Mutating a nanobody against an archaeal HNH endonuclease

The target is an HNH endonuclease from Archaea, possibly a single domain of it: MSISLKQLEKAIKKSYCRESCHYKFLWDDKSLPDSAGHCRVVSLIVNDYFGGDILYSNVKGNPKWDHYWNRLDNGKEVDFTMDQFPKNVKFVKFKIISRKDVLSSKRTQKGYRILKKRLFKIL

The starting nanobody, numbered sequentially along its chain: QVQLQESGGGLVQPGGSLRLSCAASGDISDILGLGWYRQSPGKQRELVATILDLAGTDHVYSVKGRFTISRENAKNAWYLQMNSLKPEDTGVYYCHAFFKGRGESWGQGTQVTVSS

Modelled complex:
Amino acid sequence: MSISLKQLEKAIKKSYCRESCHYKFLWDDKSLPDSAGHCRVVSLIVNDYFGGDILYSNVKGNPKWDHYWNRLDNGKEVDFTMDQFPKNVKFVKFKIISRKDVLSSKRTQKGYRILKKRLFKIL
Amino acid sequence: QVQLQESGGGLVQPGGSLRLSCAASGDISDILGLGWYRQSPGKQRELVATILDLAGTDHVYSVKGRFTISRENAKNAWYLQMNSLKPEDTGVYYCHAFFKGRGESWGQGTQVTVSS
């Protein structure tokens, strides 16, 4: 029952695959980290283990790039997929978003199912 | 619906160069990434080069240093410059674009043949 955030992050990093990536062309680009295209799925998984809020924003000046991360009940923000962005990235003011809304697309549902299955084999 | 049309393929000798062009028709304002894939006989389609509009900054990637991707926003076009071509580069080259909410578009492909 008790897994640490650090343990979860390590397990997630071992679980990434092309089929769990939201945008397959991000996975195909080997100059990007494996986390690219996984922020939706990772936010759901962090929420599974630690509860709290799922936060949503988009890149300031480029609203077509969405970002999802977490805020735990103690107020700590958790973002295991931030390394997909340039160091200078800025986001607009975040909103709290429901699991239902994050899971509204079939692409997210598929990636979530796949990453969870792979994660379970590691944990 | 965005239509993609490749041009510039053909037969070239080893060591030669080709410049492939992709013209997009329709609205590409929501494009997330664009690029080129290729498929050699008996192999899976593979990424060759891409430009991503990542966080307001273009992220440019090419699998081979001999291949360079560029874009010309005024013409809704992007290009693949292929230098020092080798027989292993023979295949069908596809331009590719990916859009927020609309999925991806592929051209019909252009044949590149590198042969003596």

All structures and binding outcomes described here are computed predictions, not measurements.

1. The first mutant has serine in place of Asp53 (CDR2) and arginine in place of Lys100 (CDR3). Asp53 hydrogen-bonds to target Asn62 and forms a salt bridge with Lys64, while Lys100 pairs with target Asp66. Predicted affinity is much lower, so the starting nanobody remains the parent sequence. No reliable bound structure emerges. Serine cannot form a salt bridge, but either mutation could be responsible.

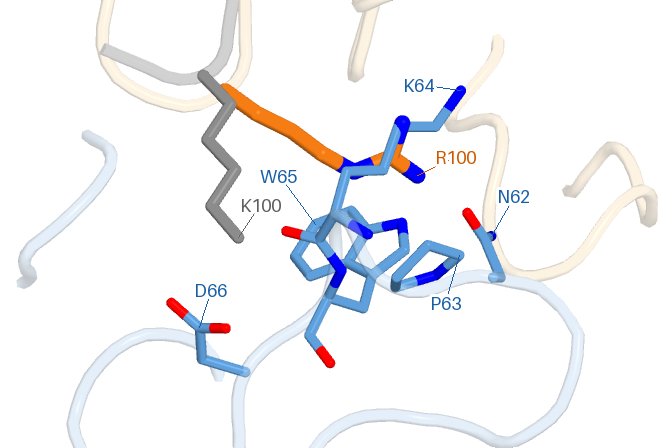
Arginine in place of Lys100, overlaid on the parent's pose near target Pro63, Lys64 and Asp66, with the old side chain gray, the new one orange and target residues blue. Dashes in these pictures mark polar contacts in a single prediction; the description keeps to bonds found in a majority of the models.

2. Alanine goes in place of Gly33 (CDR1), which grazes target Phe25, and isoleucine in place of Ala55 (CDR2), which meets target Val59 and Pro86. The pair is predicted to be beneficial and joins the parent sequence. Ala33 rests against Phe25, and Ile55 additionally reaches target Val89. The extra nonpolar contact probably outweighs the hydrogen bonds lost from Asp53 and Lys100.

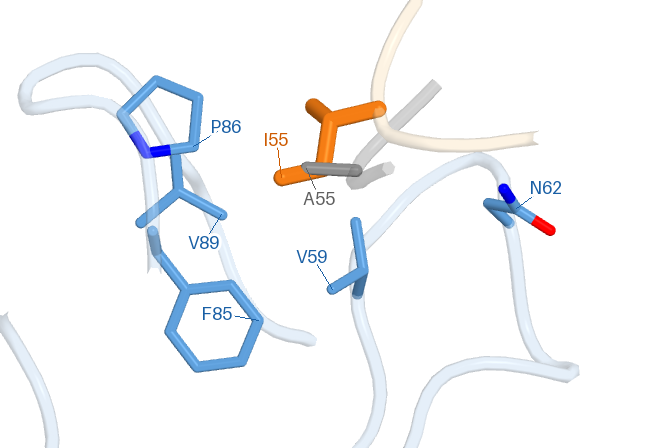
Isoleucine in place of Ala55, with target Val59, Pro86 and Val89.

3. This mutant carries phenylalanine in place of Ile55, on that same hydrophobic patch, and tyrosine in place of Phe98 (CDR3), which lies against target Tyr23 and Phe25. The predicted effect is neutral, and the parent stays. Phe55 adds contact with target Phe85, and the Tyr98 hydroxyl bonds to target Arg107, yet these additions bring no net gain.

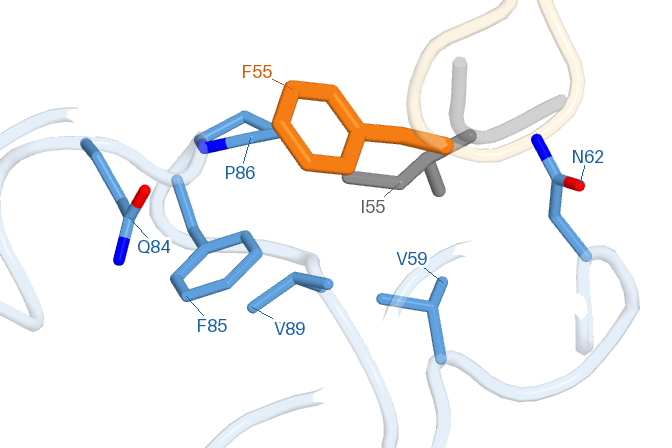
Phenylalanine in place of Ile55, with target Val59, Phe85, Pro86 and Val89.

4. Asparagine is put in place of the nanobody's Leu32 (CDR1), valine in place of Ala33, and tyrosine in place of Leu54 (CDR2). Leu32 touches target Tyr23, Phe25, Lys64 and Trp65; Ala33 touches Phe25; and Leu54 touches Trp65. The combination is predicted to be strongly deleterious and is dropped. Val33 keeps Phe25 and Tyr54 bonds to the backbone of target Gln84, but Asn32 retains only Lys64. Withdrawing a hydrophobic side chain from the aromatic rings is a plausible cause.

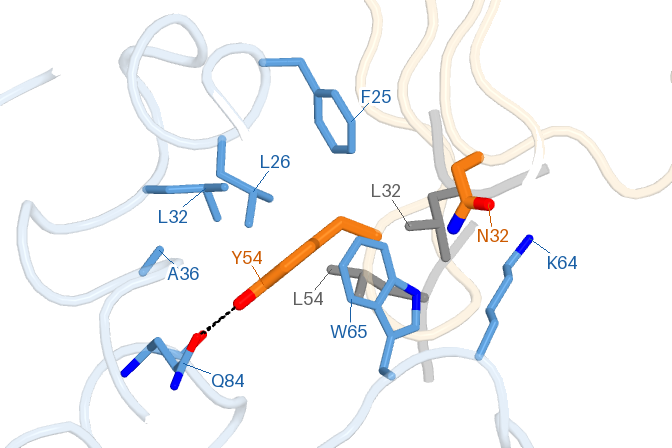
Tyrosine in place of Leu54 and asparagine in place of nanobody Leu32, with target Phe25, Lys64, Trp65 and Gln84.

5. Aspartate goes in place of both Ser29 (CDR1), which brushes target Lys64, and the nanobody's Leu32, among the target's aromatic rings. Predicted affinity falls sharply, and neither is kept. The mutant cannot be placed on the target with confidence. Burying a carboxylate at position 32 would be costly, although Asp29 in the nanobody may also contribute.

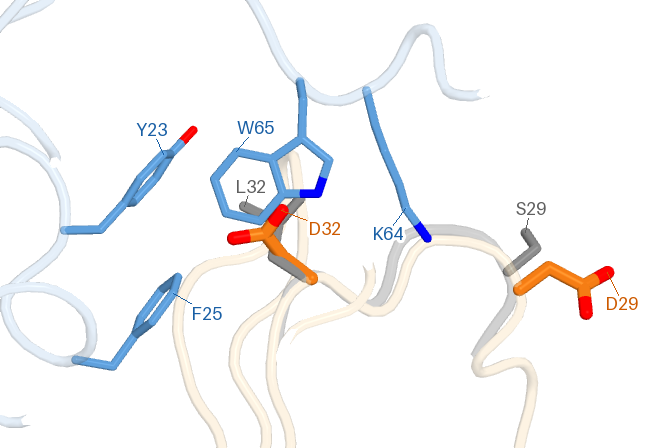
Aspartate in place of nanobody Leu32 and Ser29, overlaid on the parent's pose near target Tyr23, Phe25, Lys64 and Trp65.

6. Here alanine stands in place of Ile31 (CDR1), whose backbone bonds to target Lys64, and methionine in place of the ring-contacting Leu32. Predicted affinity is higher, making this the parent sequence. Ala31 only skims Lys64, while Met32 keeps target Tyr23, Lys64 and Trp65 but leaves Phe25. Asp53 regains its hydrogen bond to target Asn62. Flexible, nonpolar methionine may let the loops settle better, though the contacts give no clear explanation.

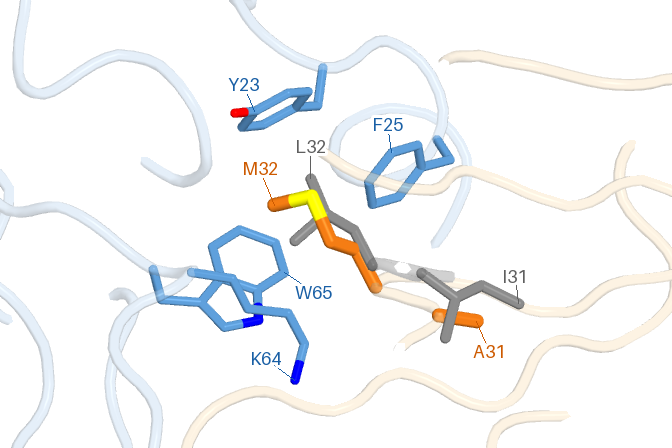
Methionine in place of Leu32 and alanine in place of Ile31, with target Tyr23, Lys64 and Trp65.

7. The next mutant has valine in place of Thr50 and isoleucine in place of Leu52, both in CDR2, and aspartate in place of Gly101 (CDR3). Thr50 touches target Asp29, Leu52 touches target Phe25, and Gly101 has no lasting contact. The set is predicted to be beneficial and is carried forward. Val50 keeps Asp29 and Asp101 stays clear of the target, while Ile52 spans Phe25, Leu26, Asp29 and Trp65. Isoleucine's branching near the backbone may suit this hollow, though its contribution is not isolated.

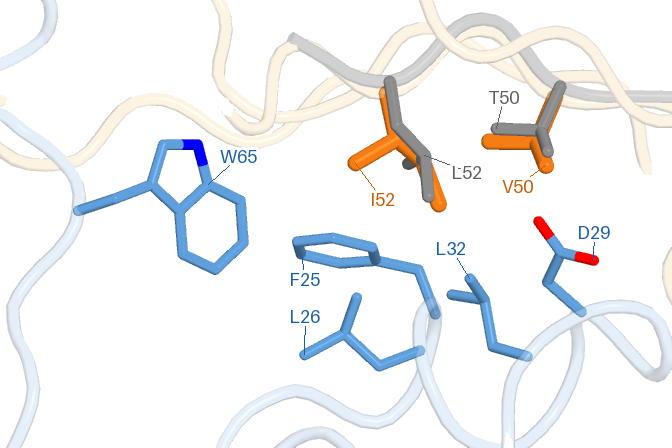
Isoleucine in place of Leu52 and valine in place of Thr50, with target Phe25, Leu26, Asp29 and Trp65.

8. Isoleucine is tried in place of Leu54, which lies on target Trp65, with proline in place of Lys100, which bonds to the target's Lys64 backbone and Asp66. Predicted affinity is essentially unchanged, so the parent is retained. Ile54 adds target Phe85, whereas Pro100 merely leans on Lys64. Either the lost polar bonds matter little or the new packing offsets them.

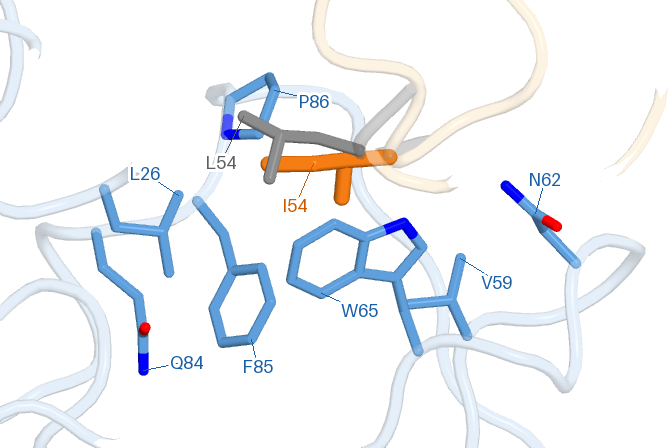
Isoleucine in place of Leu54, with target Asn62, Trp65 and Phe85.

9. Tyrosine goes in place of Met32, beside target Tyr23, Lys64 and Trp65, and valine in place of His59 (CDR2), which hydrogen-bonds to target Asp29 and Ser31. These mutations are predicted to be strongly deleterious and are discarded. Tyr32 gains hydrogen bonds to Tyr23 and the Lys64 backbone, but Val59 of the nanobody makes no stable contact, and Ile52 loses target Leu26 and Trp65. The missing histidine bonds, displacement by the larger ring, or both may be responsible.

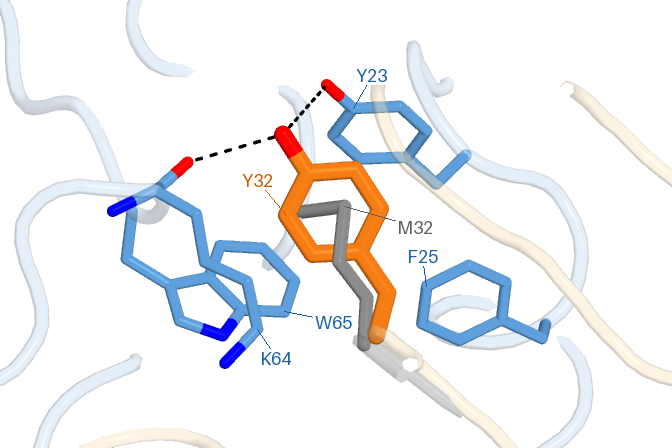
Tyrosine in place of Met32, with target Tyr23, Phe25, Lys64 and Trp65.

10. This mutant combines leucine in place of Ala33 with tyrosine in place of Phe98; both original residues touch target Phe25. Predicted affinity is far lower, and the parent stands. Leu33 reaches nothing new, Tyr98 again bonds to target Arg107, and Ile52 loses target Asp29. Since Tyr98 was tolerated in mutant 3, crowding at position 33 is the likelier cause.

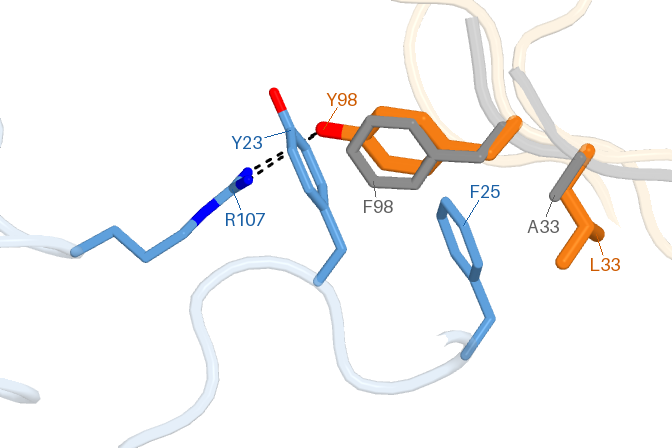
Tyrosine in place of Phe98 and leucine in place of Ala33, with target Tyr23, Phe25 and Arg107.

11. Glutamate is put in place of Asp53, the partner of target Asn62 and Lys64, and tryptophan in place of Gly56 (CDR2), which just reaches Asn62. The pair is predicted to be deleterious and is not adopted. Trp56 finds target Asn88 and Val89, and Glu53 preserves the salt bridge, but positions 53 and 54 lose their hydrogen bonds to Asn62. Side-chain length may therefore matter as well as charge.

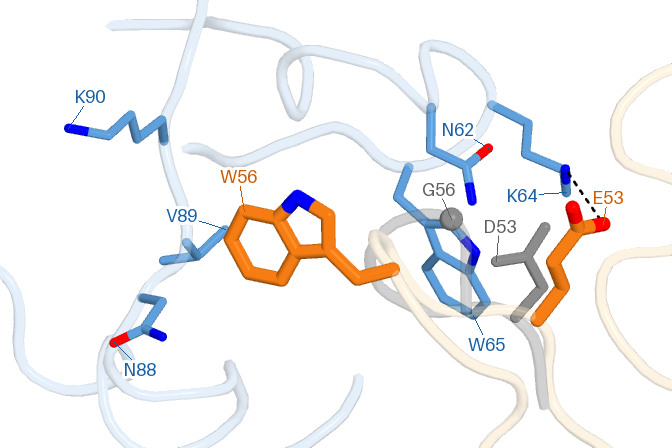
Glutamate in place of Asp53 and tryptophan in place of Gly56, with target Asn62, Lys64, Asn88 and Val89.

12. Arginine goes in place of Val50, next to target Asp29, and phenylalanine in place of the salt-bridging Asp53. A large drop in predicted affinity rules this mutant out. Arg50 bonds to the backbone of target Phe25 without pairing with Asp29, and Ile52 loses target Leu26 and Asp29. Phe53 keeps only backbone bonds. Disturbed packing and the lost charge pair probably both count.

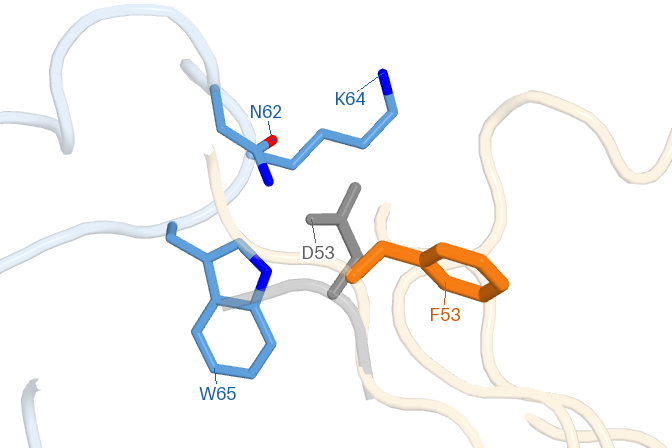
Phenylalanine in place of Asp53, with target Asn62, Lys64 and Trp65.

13. Lysine stands in place of Ile52, which fills the hollow by target Phe25, Leu26 and Trp65, and tryptophan in place of Asp53, beside target Lys64. The result is predicted to be strongly deleterious, leaving the parent unchanged. Lys52 forms a salt bridge with target Asp29 but gives up Leu26 and Trp65, while Trp53 abandons Lys64. The new charge pair apparently cannot repay these losses.

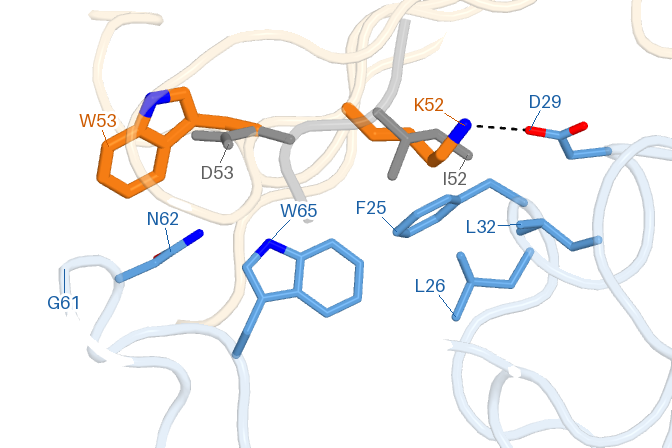
Lysine in place of Ile52 and tryptophan in place of Asp53, with target Phe25, Asp29, Asn62 and Trp65.

14. The mutations are tryptophan in place of Ala31, at the edge of target Lys64, and isoleucine in place of Asp53, which pairs with that lysine. Predicted affinity is lower, and both are set aside. Trp31 offers only a backbone bond to Lys64. Ile53 loses the side-chain bonds to Asn62 and Lys64, and Lys100 now sits near the like-charged target Arg40. Poorer electrostatics may explain the decline.

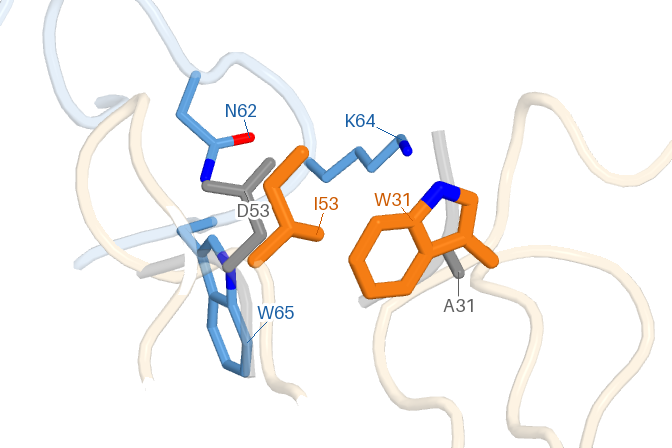
Isoleucine in place of Asp53 and tryptophan in place of Ala31, with target Asn62, Lys64 and Trp65.

15. Phenylalanine goes in place of Ile52, in its hollow, and tryptophan in place of Ile55, on target Val59, Pro86 and Val89. Predicted affinity is much lower, so the isoleucines stay. Phe52 loses target Asp29 and Trp65, and Trp55 trades both valines for target Phe85. These rigid rings seem to fit poorly, although position 55 accepted the smaller phenylalanine in mutant 3.

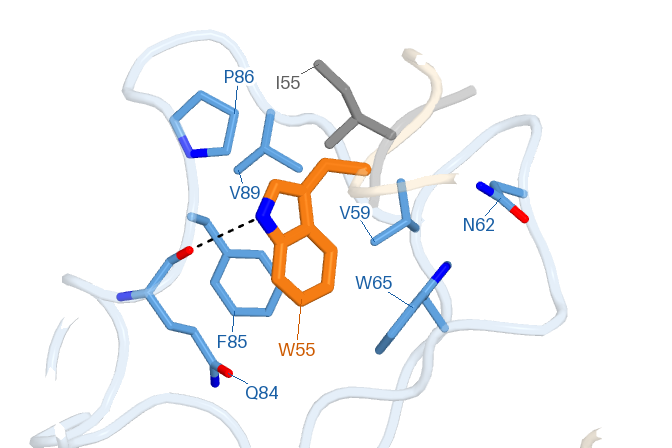
Tryptophan in place of Ile55, with target Val59, Phe85, Pro86 and Val89.

16. Isoleucine is used in place of both Asp53, bonded to target Asn62 and Lys64, and Leu54, on target Trp65. The change is predicted to be deleterious and is not kept. Ile54 adds target Pro86, but Ile53 makes only backbone bonds, and Lys100 again approaches target Arg40. With Ile54 tolerated in mutant 8, the missing aspartate is the stronger suspect.

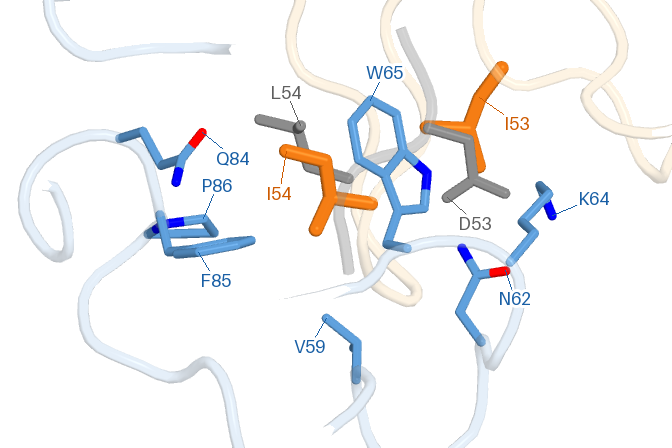
Isoleucine in place of Leu54 and Asp53, with target Asn62, Lys64, Trp65 and Pro86.

17. Leucine returns in place of Met32 and Ile52, both of which touch target Trp65. Predicted affinity is lower, and the parent is retained. The nanobody's Leu32 meets the same residues as methionine, but Leu52 loses target Asp29 and Trp65, and the Asp53 backbone releases Trp65. This suggests that shape matters at position 52, though the two reversions are not separated.

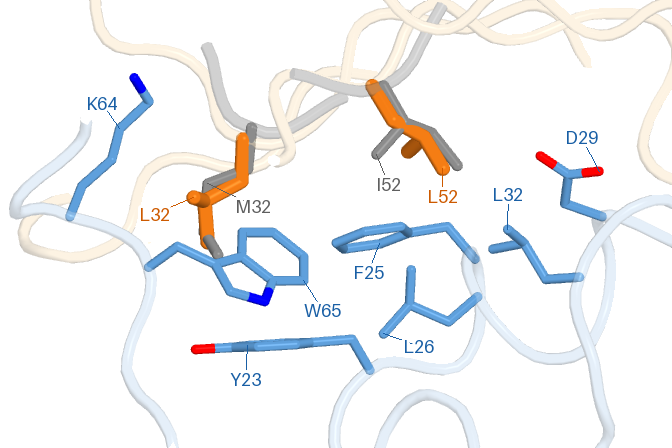
Leucine in place of Ile52 and Met32, with target Tyr23, Phe25, Leu26, Asp29 and Trp65.

The best design is mutant 7, which carries Ala31, Met32, Ala33, Val50, Ile52, Ile55 and Asp101. Its interface is modelled with confidence, and its predicted affinity is far higher than that of the starting nanobody.

Its sequence is: QVQLQESGGGLVQPGGSLRLSCAASGDISDAMALGWYRQSPGKQRELVAVIIDLIGTDHVYSVKGRFTISRENAKNAWYLQMNSLKPEDTGVYYCHAFFKDRGESWGQGTQVTVSS

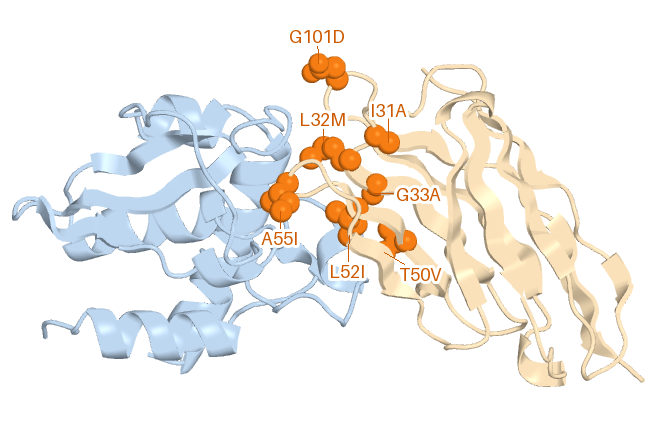
The final complex, with the target pale blue, the nanobody pale orange and side chains that differ from the start as orange spheres.

The predictions favor closely fitting nonpolar side chains over the target's Tyr23, Phe25, Leu26 and Trp65: methionine at nanobody position 32, a small alanine at 33, isoleucine at 52, an aliphatic residue at 54 and an aromatic ring at 98. Valine at 50 sits against target Asp29, and isoleucine at 55 covers the patch formed by target Val59, Pro86 and Val89.

Around this packing, they favor keeping Asp53 for target Asn62 and Lys64, and His59 for target Asp29 and Ser31. Framework Tyr37, Leu47 and Tyr61 hold the target stretch from Asp28 to Ser31, while Lys100 appears more replaceable.

Although no mutation is tested alone, the predictions argue against asparagine or aspartate at 32, bulk at 33, long cationic side chains at 50 or 52, large rings at 52 and 55 together, and any of the tested replacements for Asp53. New contacts tend not to help when they come at the expense of these established ones.